Student: The target is chemotaxis protein CheW from Paenibacillus: MQGTGQEQYVEFGIESEQYAIRIQDIHEIIKMQNITQIPNVMPYVKGVINLRGKIVPVISLRNLFQHDEKEYSKTTRIVVVHHQEDAVGIVVDRVNKVTTFSDIQLPPDCVGGISGSFFTGIGFTDSGLVGILKLDEVLVHE

The starting minibinder is: SPIPFAHVLLIDKVYQYMAKKGVKTPEEFKKEFPKLIKELKKILSKDGIKFLIDYSDDLANFYLNA

Predicted structure:
Amino acid sequence: MQGTGQEQYVEFGIESEQYAIRIQDIHEIIKMQNITQIPNVMPYVKGVINLRGKIVPVISLRNLFQHDEKEYSKTTRIVVVHHQEDAVGIVVDRVNKVTTFSDIQLPPDCVGGISGSFFTGIGFTDSGLVGILKLDEVLVHE
Amino acid sequence: SPIPFAHVLLIDKVYQYMAKKGVKTPEEFKKEFPKLIKELKKILSKDGIKFLIDYSDDLANFYLNA
């Protein structure tokens, strides 16, 4: 049964890799802005932003996935997601498109050197694989 | 050891509480902060409470200069 296989996703990129988040979990996508650093946080935590009066922590998906950090570019975006009544910003290299997947498979134990536990599924497309993020793991990973 | 992401989420709770109380000065922040801590002890771990207490001056500065 593929009742939810009709869901829309936002596809985004880190380096040459593609990932996606369900559009219903996304609050908004914004351009980079100054991030207020918090001393002595885990390396993947960039700090916080003030989004219209709400303090939203921001994480680096590059760092979490053990890529080198890079300077932000004009395509860099913060994908602000809802999770368990919290708002969290995720820095990505670029946002590609809204898409659907007709073929979603369970993630293997490892996807491109990244633990499969970070994904709820792998979307198969003509242009390659798209890792569908498991927000529980991404946002509270220790 | 580094502060975990879960503790960074607590900063917004402090910010919203102080904004709701209309806190605008360091003296007001110092007056309200123990009241907030008492409420949060009901739902937060000891490590979360320790973070808030240890960083209370930084939190005050962050809020008042926002």

Tutor: All structures and binding outcomes here are predicted, and none is measured.

Student: What does F62Y do to the binder?

Tutor: Predicted binding is weaker, so F62 stays. From binder helix 3, it rests against the target's T36, V48 and I55. Tyrosine adds a hydroxyl that may suit this largely nonpolar patch poorly, but the design has no reliable bound pose to check that against.

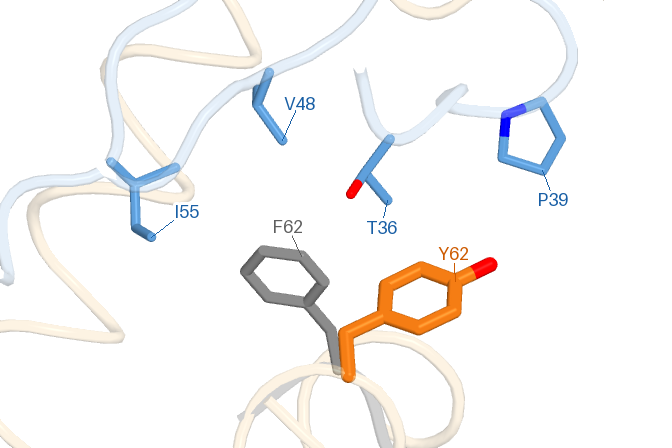
F62Y overlaid on the earlier pose, with the old side chain gray, the new one orange, and target T36, P39, V48 and I55 blue. The close-ups each come from a single predicted structure, whose polar contacts are dashed; the description keeps to bonds found in a majority of the models.

Student: What about D58F, in the same helix?

Tutor: Predicted affinity increases greatly, making this the best design so far. Aspartate has no lasting target contact, whereas phenylalanine lies against target T36, I38 and P39. The binder's Y55 also gains packing and a hydrogen bond with P39. A nonpolar side chain probably suits this loop better than a charge.

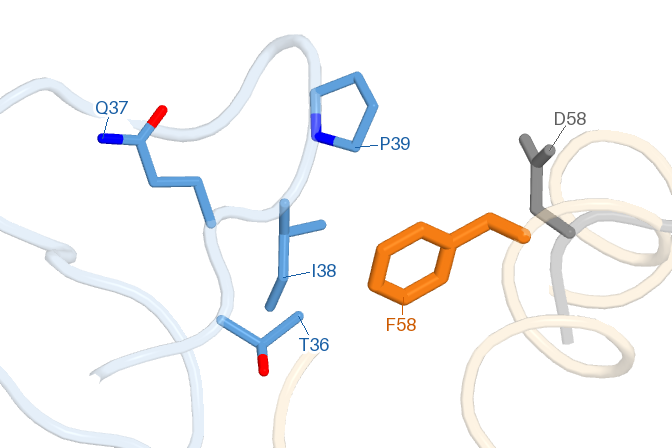
D58F beside target T36, Q37, I38 and P39.

Student: And adding P4E to that design?

Tutor: It is strongly disfavored by the calculation, and P4 is kept. This binder loop proline only grazes target E142, so contacts explain little, and the glutamate design cannot be placed with confidence. Proline may hold the loop in shape, or glutamate may repel E142.

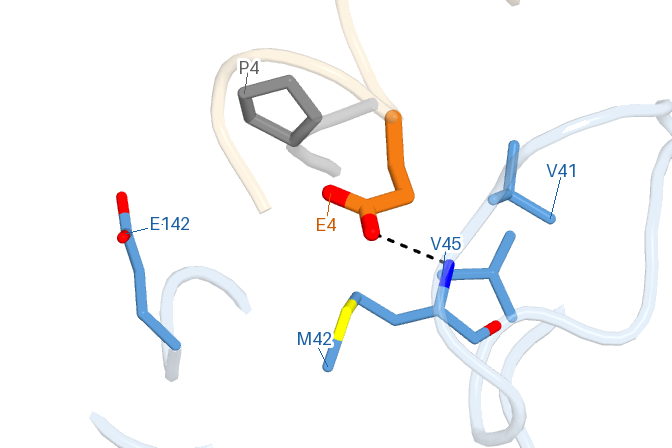
P4E with target V41, M42, V45 and E142.

Student: How does V8M fare, in helix 1?

Tutor: It is predicted to be tolerated, without a gain, so V8 remains. Valine touches target I38, and the longer methionine also reaches V41, V45 and P57. Broader contact does not automatically improve a design.

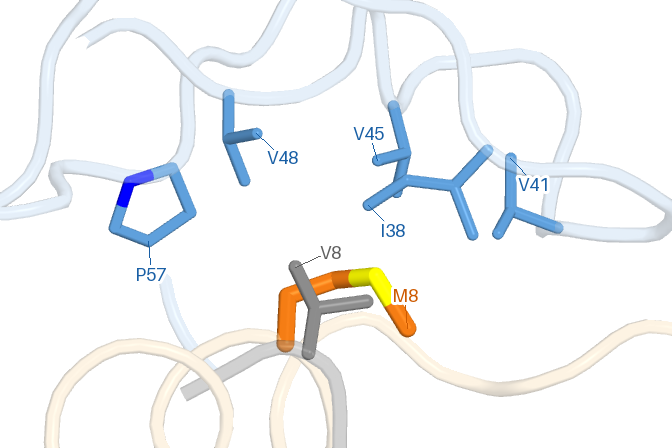
V8M among target I38, V41, V45, V48 and P57.

Student: What happens with D12W?

Tutor: The modelled interaction gets much weaker, so D12 stays. This helix 1 aspartate forms a salt bridge with target K54, lies against I55 and hydrogen bonds to its backbone. With tryptophan, no dependable pose emerges. The bulky ring probably cannot reproduce that close polar fit.

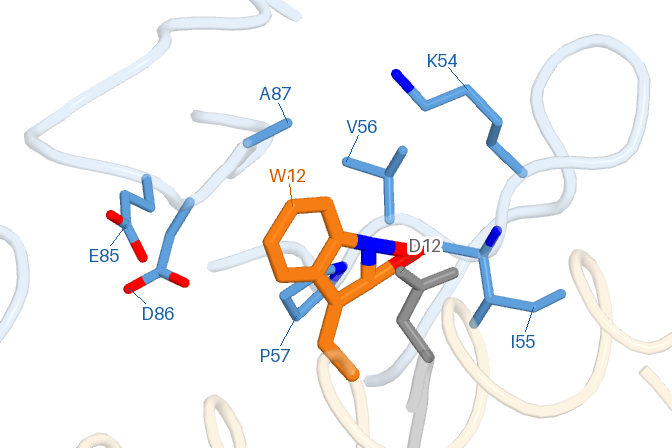
D12W with nearby target residues, including K54, I55, P57 and D86.

Student: And Y55E, in helix 3?

Tutor: Predicted affinity decreases, and Y55 is retained. Tyrosine covers target I38 and P39 and hydrogen bonds to the P39 backbone, while glutamate hardly reaches P39. Losing the ring and its hydroxyl seems to outweigh the contacts gained by binder I3 and F5.

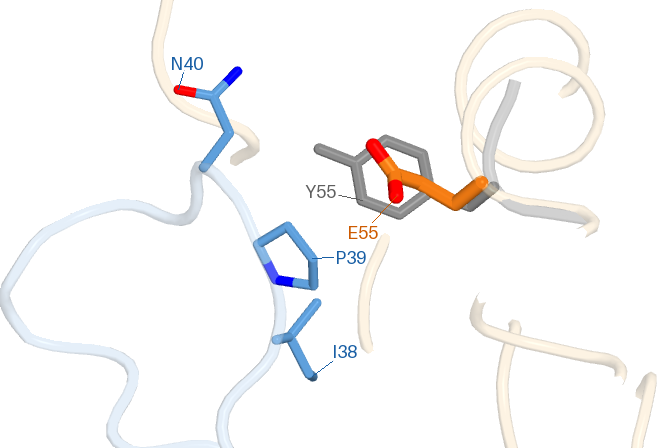
Y55E beside target I38, P39 and N40.

Student: What does F5L do, in helix 1?

Tutor: Predicted binding is much stronger, and the best design so far now carries D58F and F5L. Leucine keeps phenylalanine's contacts with target P57, I59, V88 and L139, gives up V45, and gains packing and a backbone hydrogen bond with Y44. Nearby, binder I3 gains a backbone hydrogen bond to target M42, though some packing is lost elsewhere. The smaller side chain may let this end of the binder settle more snugly.

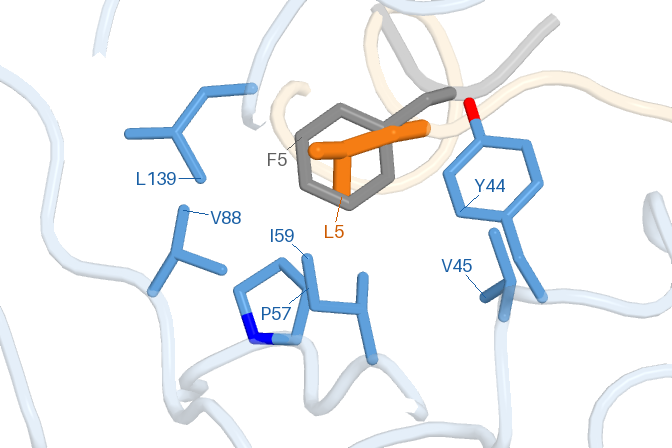
F5L among target Y44, V45, P57, I59, V88 and L139.

Student: How about I3V, in the binder's opening loop?

Tutor: Predicted affinity is about the same, so I3 stays. Both residues touch target N40 and V41 and make backbone-to-backbone hydrogen bonds with N40 and M42. Isoleucine's extra carbon appears dispensable.

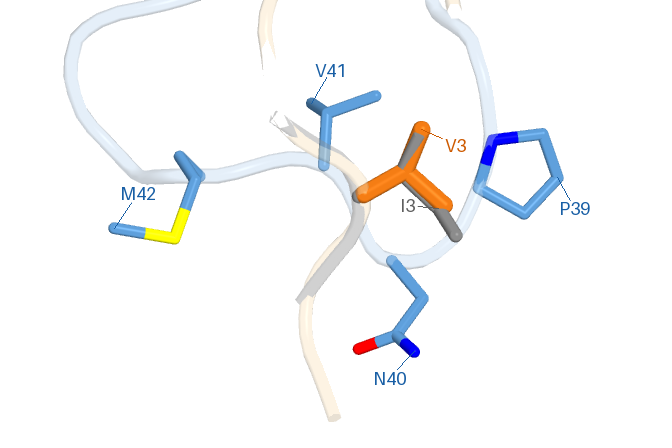
I3V beside target P39, N40, V41 and M42.

Student: What comes of the substitution F58L?

Tutor: The modelled interaction is essentially unchanged, and F58 is kept. Phenylalanine now touches target I38 and P39, while leucine retains only P39. An aromatic ring seems unnecessary here.

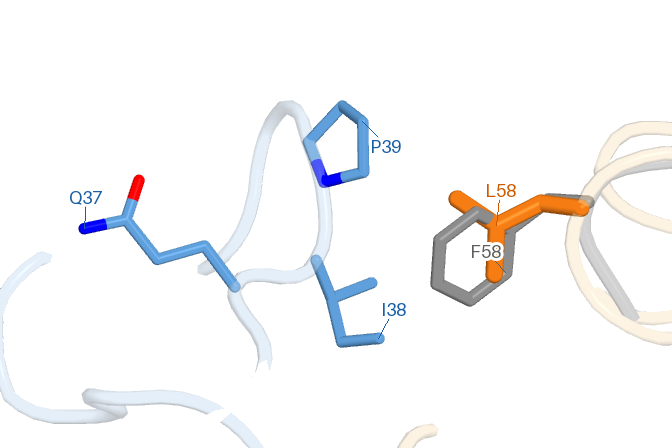
F58L beside target Q37, I38 and P39.

Student: And F58V?

Tutor: This too is predicted to be tolerated, with no advantage over F58, which stays. Valine loses target I38 and only brushes P39. That suggests the gain from D58F may owe more to removing aspartate than to the ring's packing, although these later designs also carry F5L.

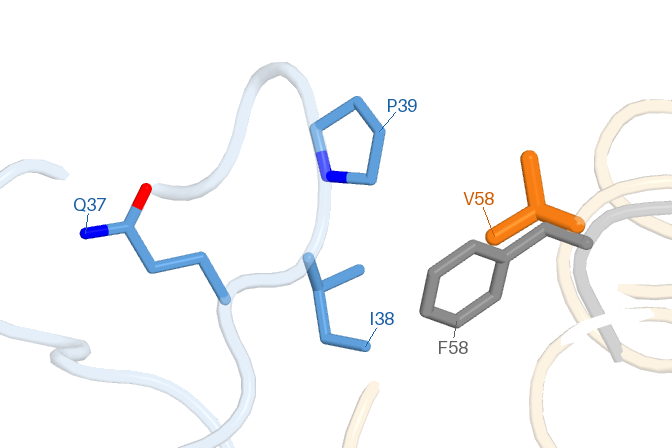
F58V with target Q37, I38 and P39.

Student: What about D12N?

Tutor: Predicted binding holds roughly level, and D12 remains. Asparagine loses the salt bridge to target K54 but preserves the packing on I55 and the hydrogen bond to its backbone. Taken with D12W, this suggests that compact size and hydrogen bonding matter more than charge.

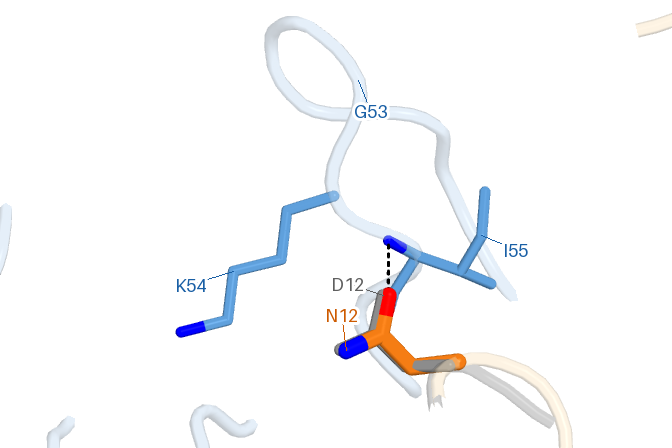
D12N beside target G53, K54 and I55.

Student: What does A66Q do, at the binder's C-terminus?

Tutor: It is favored by the calculation and joins D58F and F5L in the best design so far. Alanine has a backbone hydrogen bond with target N50. Glutamine also bonds to N50, and its amide side chain may be a better partner. Binder I11 regains target I38 while binder K13 loses a salt bridge to target D86, so the cause is uncertain.

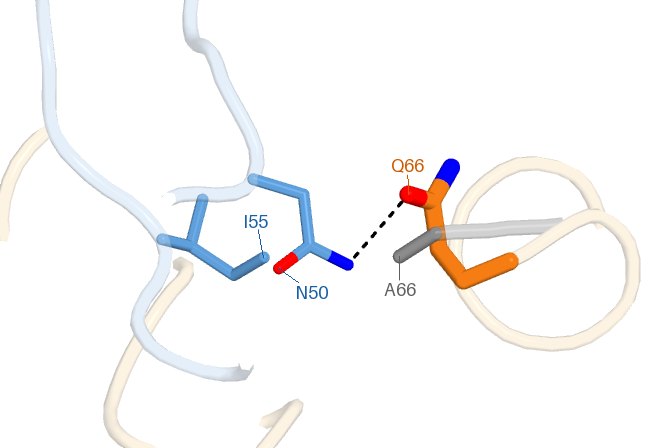
A66Q with target N50 and I55.

Student: With Q66 in place, how does D12N fare?

Tutor: Again, predicted affinity hardly moves, so D12 stays. The salt bridge to target K54 disappears and the I55 contacts persist, supporting the idea that the charge is optional.

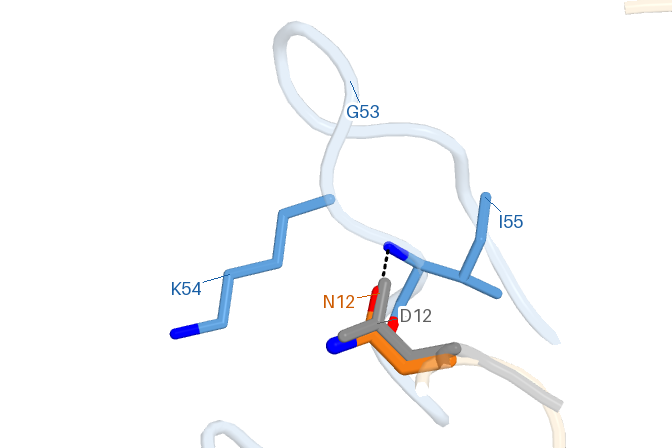
D12N in the Q66 design, with target G53, K54 and I55.

Student: And V8E?

Tutor: That substitution is predicted to be severely damaging, and V8 is retained. Valine sits against target I38 and P57, while the glutamate design finds no convincing bound arrangement. Since methionine is tolerated, the likely problem is burying a charge against a hydrophobic surface.

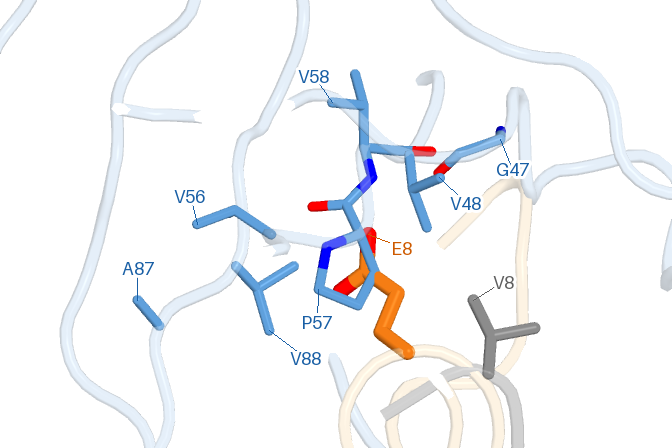
V8E overlaid on the earlier pose, with target residues including V48, P57 and V88.

Student: What happens with S1N?

Tutor: The calculation has no real preference, so S1 stays. Either residue at this tip of the binder makes a backbone hydrogen bond with target N40, so the side chain probably matters little.

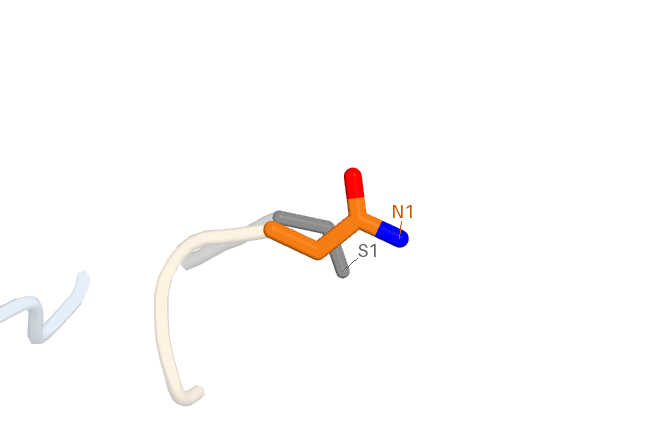
S1N, with no target residue near enough to be drawn.

Student: How about I3Y?

Tutor: Predicted binding is much the same, and I3 is kept. Tyrosine loses the packing against target N40 and V41 but preserves the backbone hydrogen bonds with N40 and M42, while binder P2 picks up V41. The backbone pairing appears to be this position's main contribution.

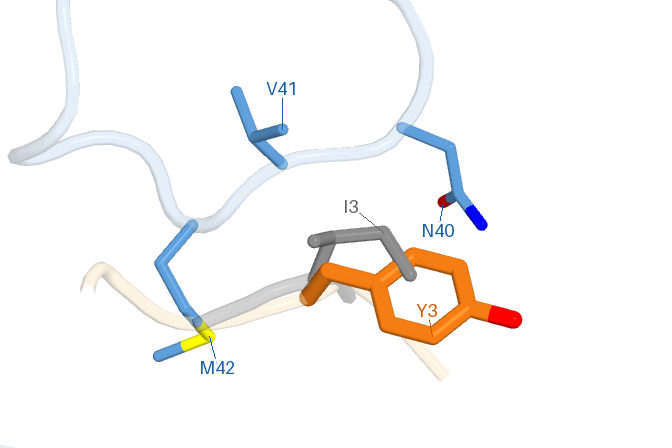
I3Y beside target N40, V41 and M42.

Student: And I3V, now that Q66 is present?

Tutor: It is once more predicted to be neutral, so I3 remains. Valine keeps the packing on target N40 and V41 and the backbone pairing with N40 and M42.

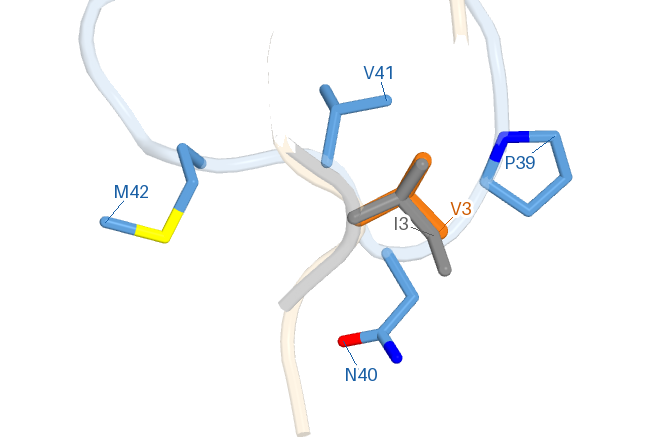
I3V in the Q66 design, with target P39, N40, V41 and M42.

Student: Which design is best overall?

Tutor: The one carrying F5L, D58F and A66Q, with a confidently modelled interface and far stronger predicted binding than the start: SPIPLAHVLLIDKVYQYMAKKGVKTPEEFKKEFPKLIKELKKILSKDGIKFLIDYSDFLANFYLNQ

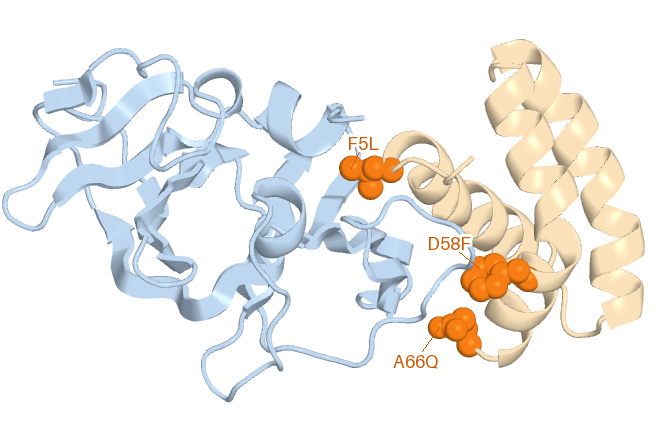
The final complex, with the target pale blue, the binder pale orange, and the F5L, D58F and A66Q side chains as orange spheres.

Student: So what does this target want from a binder?

Tutor: The predictions favor hydrophobic contact from binder helices 1 and 3, edged with hydrogen bonds. In helix 1, they prefer leucine to phenylalanine at position 5, facing target Y44, P57, I59 and L139. Position 8 suits a nonpolar valine or methionine, and position 12 a compact aspartate or asparagine that bonds to the backbone of target I55.

In helix 3, they favor tyrosine at 55 and a nonpolar residue at 58 beside target P39, with phenylalanine at 62 against target T36, V48 and I55. At the binder's ends, glutamine at 66 suits target N50, while position 3 pairs with the target's backbone and accepts isoleucine, valine or tyrosine.

They disfavor acidic side chains at binder positions 8, 55 and 58, glutamate in place of P4, tryptophan at 12 and an added hydroxyl at 62.